# Antibody Fv mutations against an antitoxin from Microbacteriaceae

Target, an antitoxin from Microbacteriaceae: MSNNTQDEPVQDQNSTTENDKVAGILQQQEADLAGHDEAQVLAALRQRFADGGHEVADDVVAEHARRIAGMEPNRFSQE

Starting antibody Fv, VH and VL, each numbered sequentially along its own chain: VH: EVQLQESGPSLVKPSQTLSLTCSVTGDSISLHPWSWIRKFPGNKLEYMGYINLSGGTTYHPSLKSRISITRDTSKNQYYLQLNSVTTEDTATYYCASLLGSVWGAGTTVTVSS VL: DIVLTQSPATLSVTPGDSVSLSCRASQSVSDYLHWYQQKSHESPRLLIKYASELHSGIPSRFSGSGSGTDFTLSINSVETEDFGMYFCQQLKSNPYTFGGGTKLEIK

The two are predicted to dock like this:
Amino acid sequence: MSNNTQDEPVQDQNSTTENDKVAGILQQQEADLAGHDEAQVLAALRQRFADGGHEVADDVVAEHARRIAGMEPNRFSQE
Amino acid sequence: EVQLQESGPSLVKPSQTLSLTCSVTGDSISLHPWSWIRKFPGNKLEYMGYINLSGGTTYHPSLKSRISITRDTSKNQYYLQLNSVTTEDTATYYCASLLGSVWGAGTTVTVSS
Amino acid sequence: DIVLTQSPATLSVTPGDSVSLSCRASQSVSDYLHWYQQKSHESPRLLIKYASELHSGIPSRFSGSGSGTDFTLSINSVETEDFGMYFCQQLKSNPYTFGGGTKLEIK
Repeated sequence: MSNNTQDEPVQDQNSTTENDKVAGILQQQEADLAGHDEAQVLAALRQRFADGGHEVADDVVAEHARRIAGMEPNRFSQE
Repeated sequence: EVQLQESGPSLVKPSQTLSLTCSVTGDSISLHPWSWIRKFPGNKLEYMGYINLSGGTTYHPSLKSRISITRDTSKNQYYLQLNSVTTEDTATYYCASLLGSVWGAGTTVTVSS
Repeated sequence: DIVLTQSPATLSVTPGDSVSLSCRASQSVSDYLHWYQQKSHESPRLLIKYASELHSGIPSRFSGSGSGTDFTLSINSVETEDFGMYFCQQLKSNPYTFGGGTKLEIK
């Protein structure tokens, strides 16, 4: 049993598909870089996908980067 | 190819809750943000809100008190719930990708006694 | 809310004419402006994304220009399948909003 975020996950944790891993990276980028410069978001996404060994088509990565750059920053919610 | 299909009742009584389902095929809903949009009689479009990849939601401020967008990633579906409807909620309801590249066919909902 | 004002409300043309449709935003939306076509009994179809990028599969007779507050959708040599409603949408700020539409109809 792990008691926090761990370096070596327990093997009987929830299964993760490739899509779930890619979605997690995108979610973290939204949290970290919403509203930031598009080039910064793109570089960060490329690096994270490369680090995880995920093959995401370049045009798909670019579209996400542009979407994230256009999001309102998460610091202040407006409703 | 990504396809979206709305389903739900075509007639809802005032003060009740409108509940719609969007079924998505051809991609995982966990990889994109998804939206609900409605078109009123008279050709006016309103962006109701969306659900992002984390499951967090952003709503049109005028609907915030009575709208809920949720999802079930295991069924590859996401949902609209609009509480306390009135005749002013009569519209064609669409599910769509957040950036508008894919739309469902739309479902017409009438709110009437 | 950012208001998008489309003009004209109706544009009557003959096939082969070239036309321009206007969308004006009440405040800057940078290039976060999309254009859609909606024909009778169909859902909207994305034509132009981010003010000027032609969406995949859309004929090159469609083009978009502008940034900030003034945007234009141009159709070079209108074809019979182009008649219908055209909407702009801003995606800069919540709530995302649509313009009131321009009806392109046969003269």

Every structure and every gain or loss in binding described here was computed; none of it was measured in a lab.

## VL Y32E

The first mutant changed one residue of the CDR-L1 loop in the starting design, which was the first working design. VL Y32 used its side chain to hydrogen-bond to the backbone of the target's R66 and G70, and its ring lay against G70. Glutamate is smaller, has no ring and carries a negative charge.

The mutant ranked level with the working design in the prediction, so Y32 stayed. In the model, E32 formed a salt bridge with the target's K21, and the antibody sat differently on the target. The new charge pair may have made up for the lost tyrosine contacts, though the changed pose makes a direct comparison uncertain.

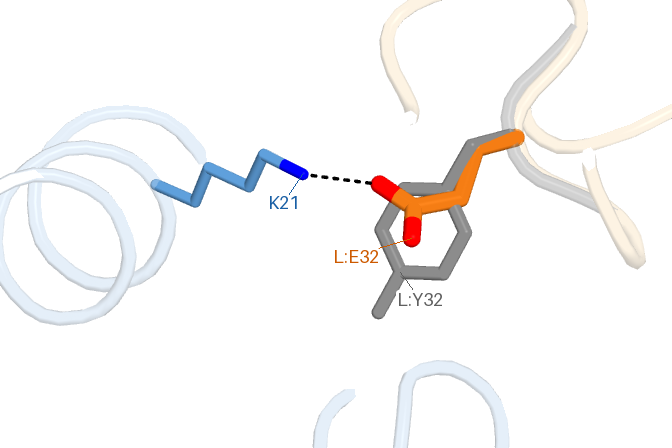
Close-up of VL Y32E with the target's K21, the old binder laid onto the new pose; the old side chain is gray, the new one orange and the target blue. Only one of the repeated predictions is pictured each time, with dashes for its possible hydrogen bonds; the description keeps to bonds found in a majority of the models.

## VL Y50L

Next came a mutation in CDR-L2. VL Y50 hydrogen-bonded to the target's E63 and rested against R66. Leucine keeps some greasy bulk but has no hydroxyl and no aromatic ring.

This mutant came out behind in the prediction, and the working design kept Y50. The model did not place L50 reliably, so its contacts can't be read. A likely reason for the loss is that leucine cannot hydrogen-bond through its side chain, which leaves the charged E63 without that polar partner.

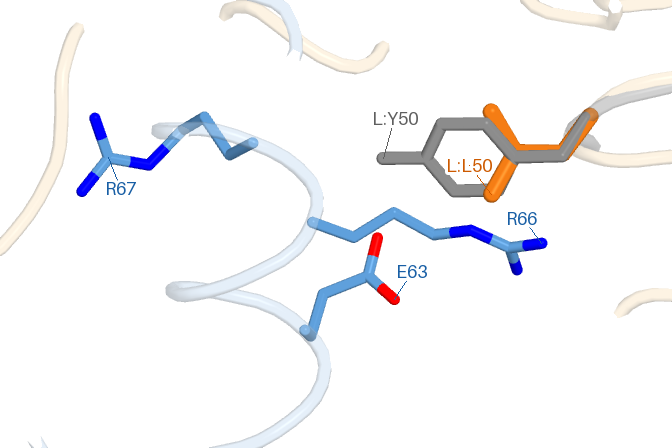
Close-up of VL Y50L near the target's E63, R66 and R67, with the mutant laid onto the earlier design's pose.

## VH L31Y, VH L99I and VL D31N

This mutant carried three mutations. VH L31, in CDR-H1, packed against the target's N19, V22 and A23. VH L99, in CDR-H3, packed against E63 and R67. VL D31, in CDR-L1, made a salt bridge with R66. The mutations brought in a larger aromatic residue, a differently branched greasy one, and a neutral relative of aspartate.

The combination was predicted to diminish binding, and all three mutations were dropped. None of the new side chains had a dependable position in the model. Asparagine has no charge to pair with R66, which could account for part of the loss, but the three changes came together and their shares can't be separated.

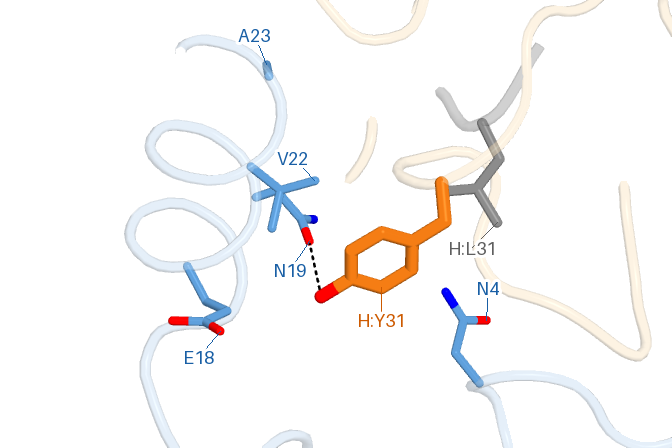
Close-up of VH L31Y with the target's N4, E18, N19, V22 and A23.

## VL K49R

VL K49 is a framework residue just before CDR-L2. In the working design it only grazed the target's E63. Arginine keeps the positive charge on a longer, broader side chain.

The prediction showed no real difference between the two, so lysine stayed. R49 did form a salt bridge with E63 in the model. Since lysine is also positively charged and already close by, the swap probably offered E63 little that was new.

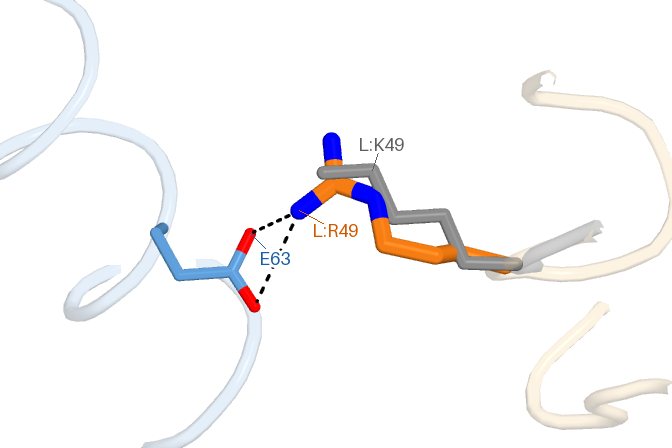
Close-up of VL K49R with the target's E63.

## VH P33W and VH L99E

Two VH mutations were made together here. P33, in CDR-H1, packed against the target's R67, and L99, in CDR-H3, packed against E63 and R67. Tryptophan is far bulkier than proline, while glutamate replaces a greasy side chain with a negative charge.

The pair was expected to hurt binding, and the working design was left unchanged. Neither new residue was placed with confidence. Glutamate at 99 could be drawn to R67 but would also face the like charge of E63, and tryptophan may simply be too large. The mutant doesn't show which mutation did the harm.

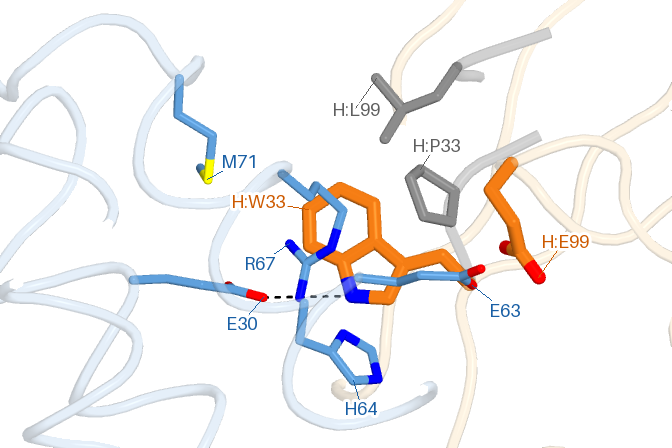
Close-up of VH P33W and VH L99E with the target's E30, E63, H64, R67 and M71.

## VH S30I

VH S30 sits in CDR-H1, beside L31. Its small polar side chain made only slight contact with the target's A23. Isoleucine is larger, branched and greasy.

With this single mutation, the modelled interaction got much stronger, and I30 was carried forward into the working design. I30 packed against the target's N19, D20 and A23, and the backbone of the neighboring VH L31 gained a hydrogen bond to H64. The likely reason is that isoleucine fills space that serine left poorly used and covers the greasy surface of A23.

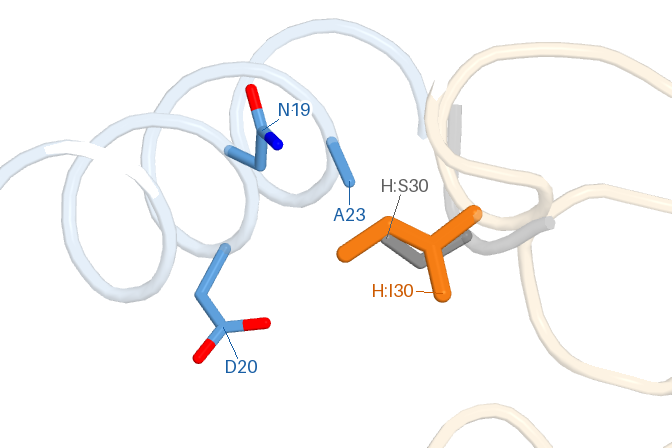
Close-up of VH S30I with the target's N19, D20 and A23.

## VH L31N

VH L31 was tested again, this time alone and with I30 beside it. Its side chain packed on the target's N19, V22 and A23, while its backbone hydrogen-bonded to H64. Asparagine is shorter and polar.

The mutant ranked far lower in the prediction, so L31 stayed. The model gave no reliable view of N31. Asparagine is a poor match for greasy V22 and A23, and losing leucine's packing there is the simplest explanation.

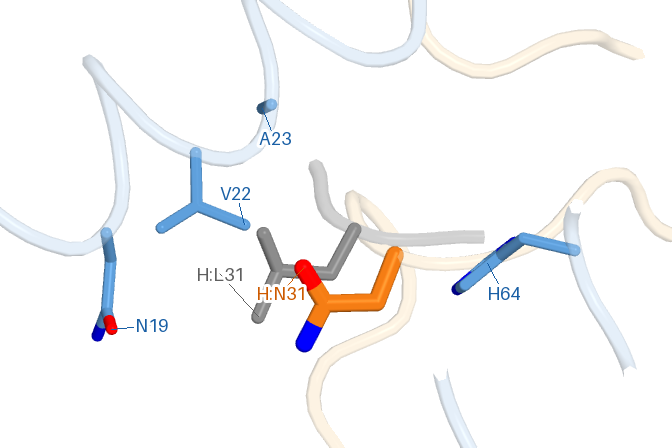
Close-up of VH L31N with the target's N19, V22, A23 and H64.

## VL Y32H, VL K92Y and VL S93R

Three light-chain mutations were combined in this mutant. Y32, in CDR-L1, hydrogen-bonded to the backbone of the target's G70 and packed on that residue. K92, in CDR-L3, came only loosely near G70 and E72. Its neighbor S93 hydrogen-bonded to E72.

Predicted binding was essentially unchanged, and none of the three was kept. H32 made only a light contact with G70, and Y92 had no lasting contact with the target. R93 packed on E72 and formed a salt bridge with it. Over in CDR-H3, VH L98 began packing on R67 as VH L99 stopped doing so. The charge pair at 93 may have offset weaker contacts at 32, but the combination can't confirm it.

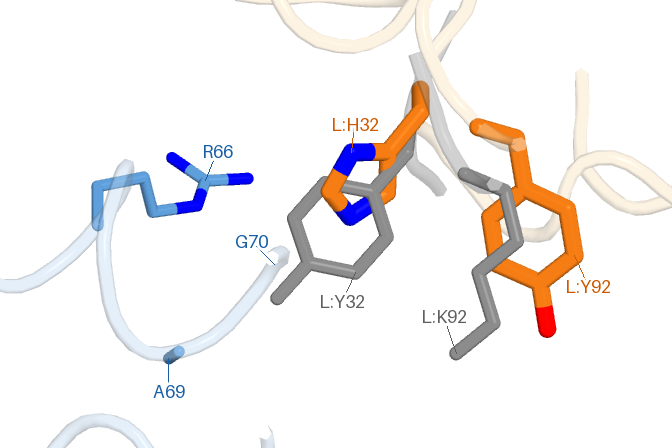
Close-up of VL Y32H and VL K92Y with the target's R66, A69 and G70.

## VH S28T, VH S54R and VL S93D

This mutant also combined three mutations. VH S28, in CDR-H1, packed on the target's N19. VH S54, in CDR-H2, had a marginal contact with Q27. VL S93, in CDR-L3, hydrogen-bonded to E72. The replacements were a slightly larger polar residue, a long positive one and a negative one.

The combination was predicted to bind much more weakly, and the working design kept all three serines. T28 still packed on N19. R54 packed on Q27, with its backbone hydrogen-bonded to the same residue, and VH L53 gained packing on A23. D93, however, sat close to E72, where two negative charges should repel. That is the one clear fault in the contacts, though the grouping keeps it from being proved as the cause.

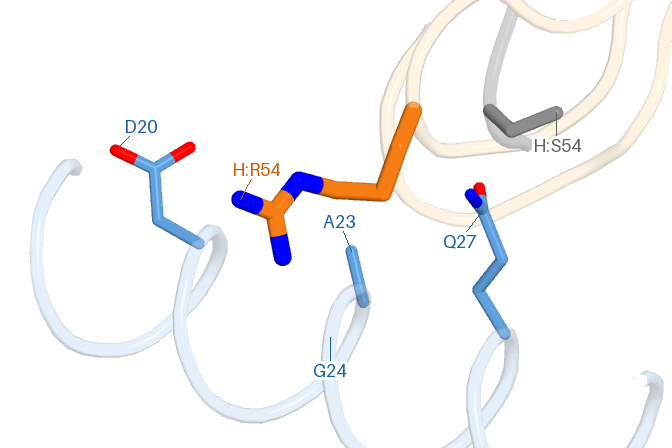
Close-up of VH S54R with the target's D20, A23, G24 and Q27.

## VH I30Y

This mutation returned to CDR-H1, where VH I30 packed on the target's N19, D20 and A23. Tyrosine also offers a large surface, but its ring is flat and rigid and ends in a polar hydroxyl.

The mutant fell far behind in the prediction, and isoleucine stayed. Y30 had no trustworthy placement. Its larger ring may not fit where the more compact isoleucine did.

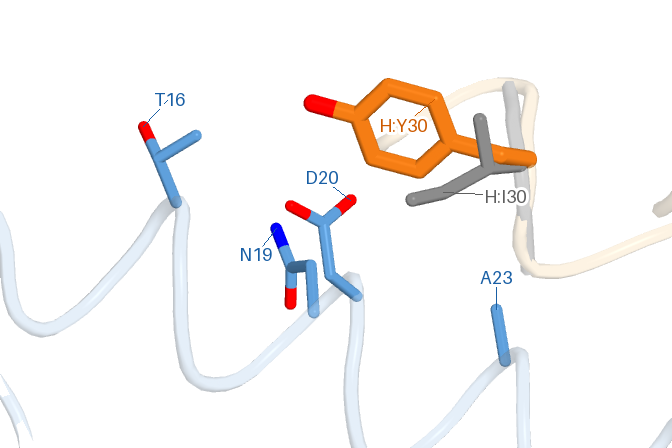
Close-up of VH I30Y with the target's T16, N19, D20 and A23, the mutant laid onto the earlier design's pose.

## VH I30R

The same isoleucine, with the same packing on the target's N19, D20 and A23, was next replaced by arginine. This residue is long and positively charged, and D20 is a possible partner.

Binding was predicted to be weaker, and I30 remained. R30 did form a salt bridge with D20 and still packed on A23, but it no longer packed on N19. The new charge pair apparently did not repay the loss of a compact greasy side chain.

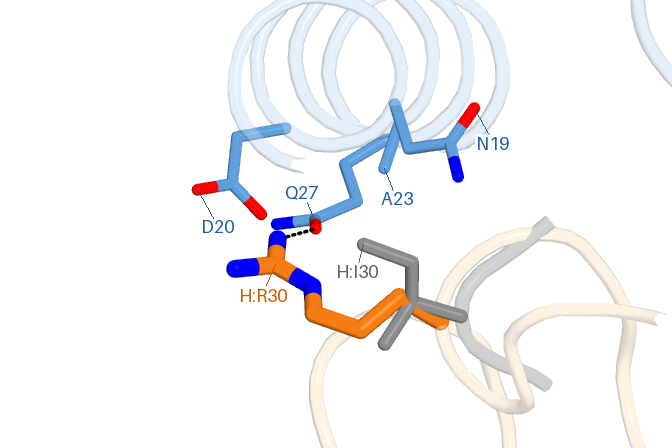
Close-up of VH I30R with the target's N19, D20, A23 and Q27.

## VL S93N

VL S93, in CDR-L3, was changed by itself here. It hydrogen-bonded to the target's E72. Asparagine is a little larger, and is polar and uncharged like serine.

The two designs were predicted to bind about equally well, so serine stayed. N93 made only a faint contact with E72. Elsewhere, VL Y50 gained a hydrogen bond to E63, while the backbone of VH L31 lost its bond to H64. These small gains and losses may roughly cancel.

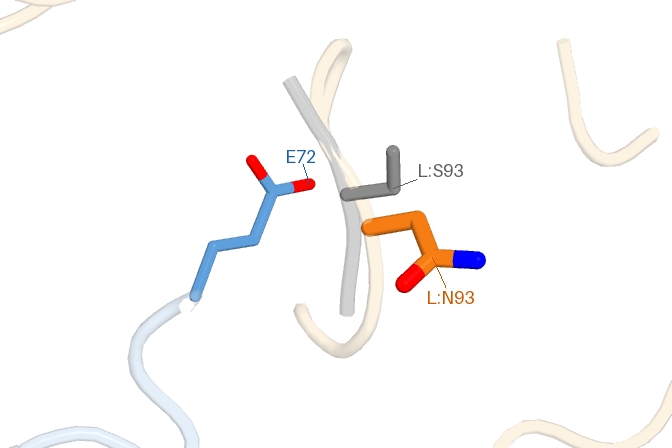
Close-up of VL S93N with the target's E72.

## VH S54T, VL Y50L and VL S93I

One mutation in this group, VL Y50L, had been tried alone in the starting design. Here Y50 packed on the target's R66. VH S54 touched Q27 only lightly, and VL S93 hydrogen-bonded to E72. Threonine adds a little bulk at 54, while leucine and isoleucine put greasy side chains where polar ones had been.

The modelled interaction became much weaker, and nothing was carried forward. None of the three new residues was placed reliably. Y50L alone had already been predicted to hurt, so it probably contributed. Isoleucine at 93 also cannot hydrogen-bond to E72 through its side chain, but the other two shares remain unknown.

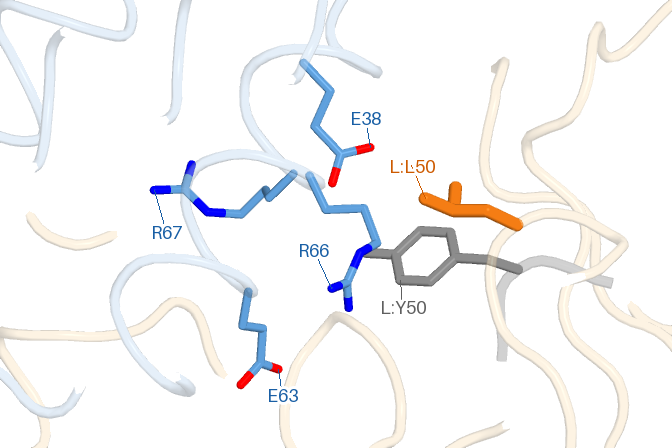
Close-up of VL Y50L with the target's E38, E63, R66 and R67.

## VH T58V and VL P95H

VH T58 lies in CDR-H2 and VL P95 in CDR-L3. Neither made lasting contact with the target in the working design. Valine is close to threonine in size but has no hydroxyl, and histidine replaces a rigid proline with a polar ring.

The pair came out ahead in the prediction, and both mutations joined the working design. Neither V58 nor H95 held a steady contact with the target in this model. The one gain recorded was VH L98 packing on R67. The contacts therefore say little about why the mutant ranked higher, or which mutation mattered.

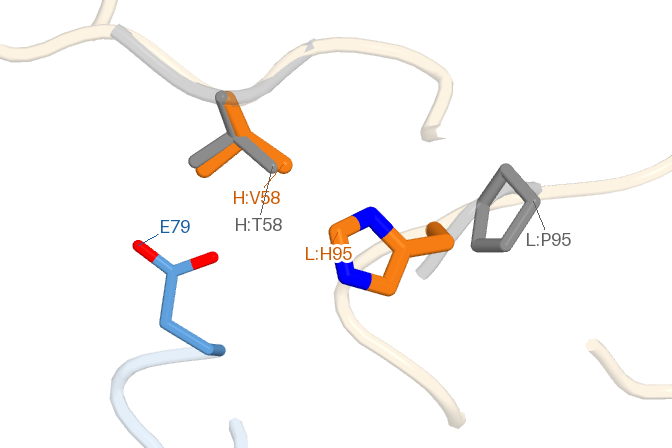
Close-up of VH T58V and VL P95H with the target's E79.

## VH H32R, VH S101D and VL N94G

This mutant again spanned both chains. VH H32, in CDR-H1, lightly touched the target's H64. VH S101, in CDR-H3, had no steady contact. VL N94, in CDR-L3, packed on E72. The mutations added a positive charge, a negative charge and a residue with no side chain beyond hydrogen.

Together they were predicted to boost binding, and all three were carried forward. R32 still touched H64 only lightly, and D101 remained without a steady contact. G94 kept a slight contact with E72 and added one with R75. VL Y50 now packed on E63, while VH L98 lost its packing on R67. These mixed changes don't clearly explain the gain, and credit can't be assigned to any one mutation.

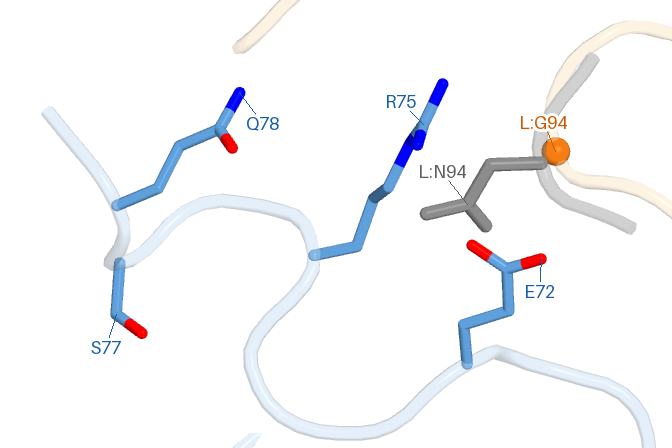
Close-up of VL N94G with the target's E72, R75, S77 and Q78.

## VH L31Q, VH S54R and VL Y32D

Three mutations were made together. VH L31 packed on the target's N19, V22 and A23, and its backbone hydrogen-bonded to H64. VH S54 lightly touched Q27 and F76. The side chain of VL Y32 hydrogen-bonded to the backbone of R66 and G70 and packed on both. The replacements were polar, positive and negative, in that order.

The mutant was predicted to bind far less well, and the working design stood. The new side chains could not be located with confidence. Glutamine, like asparagine before it, suits the greasy V22 and A23 poorly, which probably contributed. The effects of the other two mutations can't be separated from it.

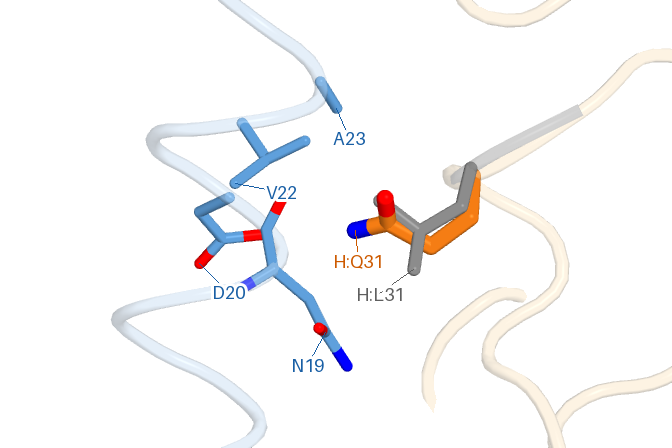
Close-up of VH L31Q with the target's N19, D20, V22 and A23, the mutant laid onto the earlier design's pose.

## The final design

The best design overall carried VH S30I, H32R, T58V and S101D, with VL N94G and P95H. It was predicted to bind far better than the starting antibody.

Final antibody Fv, VH and VL: VH: EVQLQESGPSLVKPSQTLSLTCSVTGDSIILRPWSWIRKFPGNKLEYMGYINLSGGTVYHPSLKSRISITRDTSKNQYYLQLNSVTTEDTATYYCASLLGDVWGAGTTVTVSS VL: DIVLTQSPATLSVTPGDSVSLSCRASQSVSDYLHWYQQKSHESPRLLIKYASELHSGIPSRFSGSGSGTDFTLSINSVETEDFGMYFCQQLKSGHYTFGGGTKLEIK

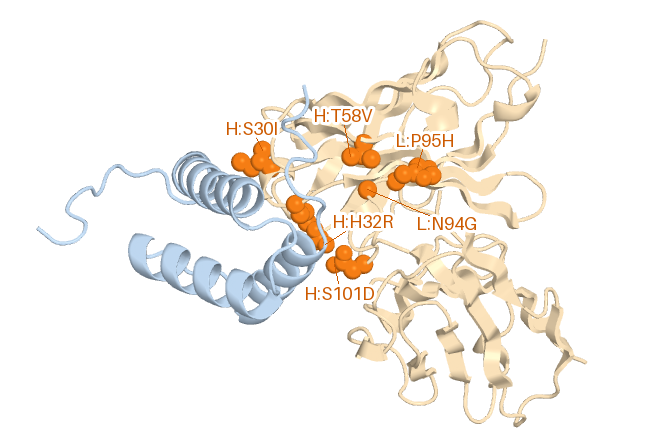
The whole final complex, with the target in pale blue, the binder in pale orange and the side chains that differ from the start shown as orange spheres.

## What this target wants from a binder

The predictions favor a compact, greasy CDR-H1 against the target helix that holds N19, D20, V22 and A23. VH I30 has the clearest support: it ranked far above serine, and both tyrosine and arginine ranked below it. VH L31 belongs beside it. Asparagine alone was predicted to be much worse there, and the groups containing tyrosine or glutamine also lost.

On the light chain, VL Y50 is worth keeping for its contacts with E63 and R66, since leucine lost ground both alone and in a group. A positive residue at VL 49 suits E63, with lysine and arginine about equal. VL D31 and VL E53 both form salt bridges with R66 in the final model. Neutralizing D31 was tried only within a losing group, and E53 was never changed.

Other positions appear more tolerant. VL Y32 makes good contacts, yet glutamate alone matched it; aspartate appeared only in a losing group. At VL 93, serine and asparagine were predicted to be equivalent, and arginine held level within a group. A negative charge there looks risky beside E72, and a greasy residue has no support, though both were tested only in combinations.

In the rest of VH, P33 and L99 pack on the target in the final model, and their replacements appeared only in losing groups. The same is true of replacements for S54, so keeping these three is the cautious choice. V58 packs on R75 and F76 in the final model, which hints at a use for a greasy residue there, but its gain came together with VL P95H.

The broad lesson is to match greasy side chains to the V22 and A23 surface, and to place polar or oppositely charged ones near E63, R66 and E72. A new salt bridge alone is weak evidence of improvement: several appeared in these models without any predicted gain.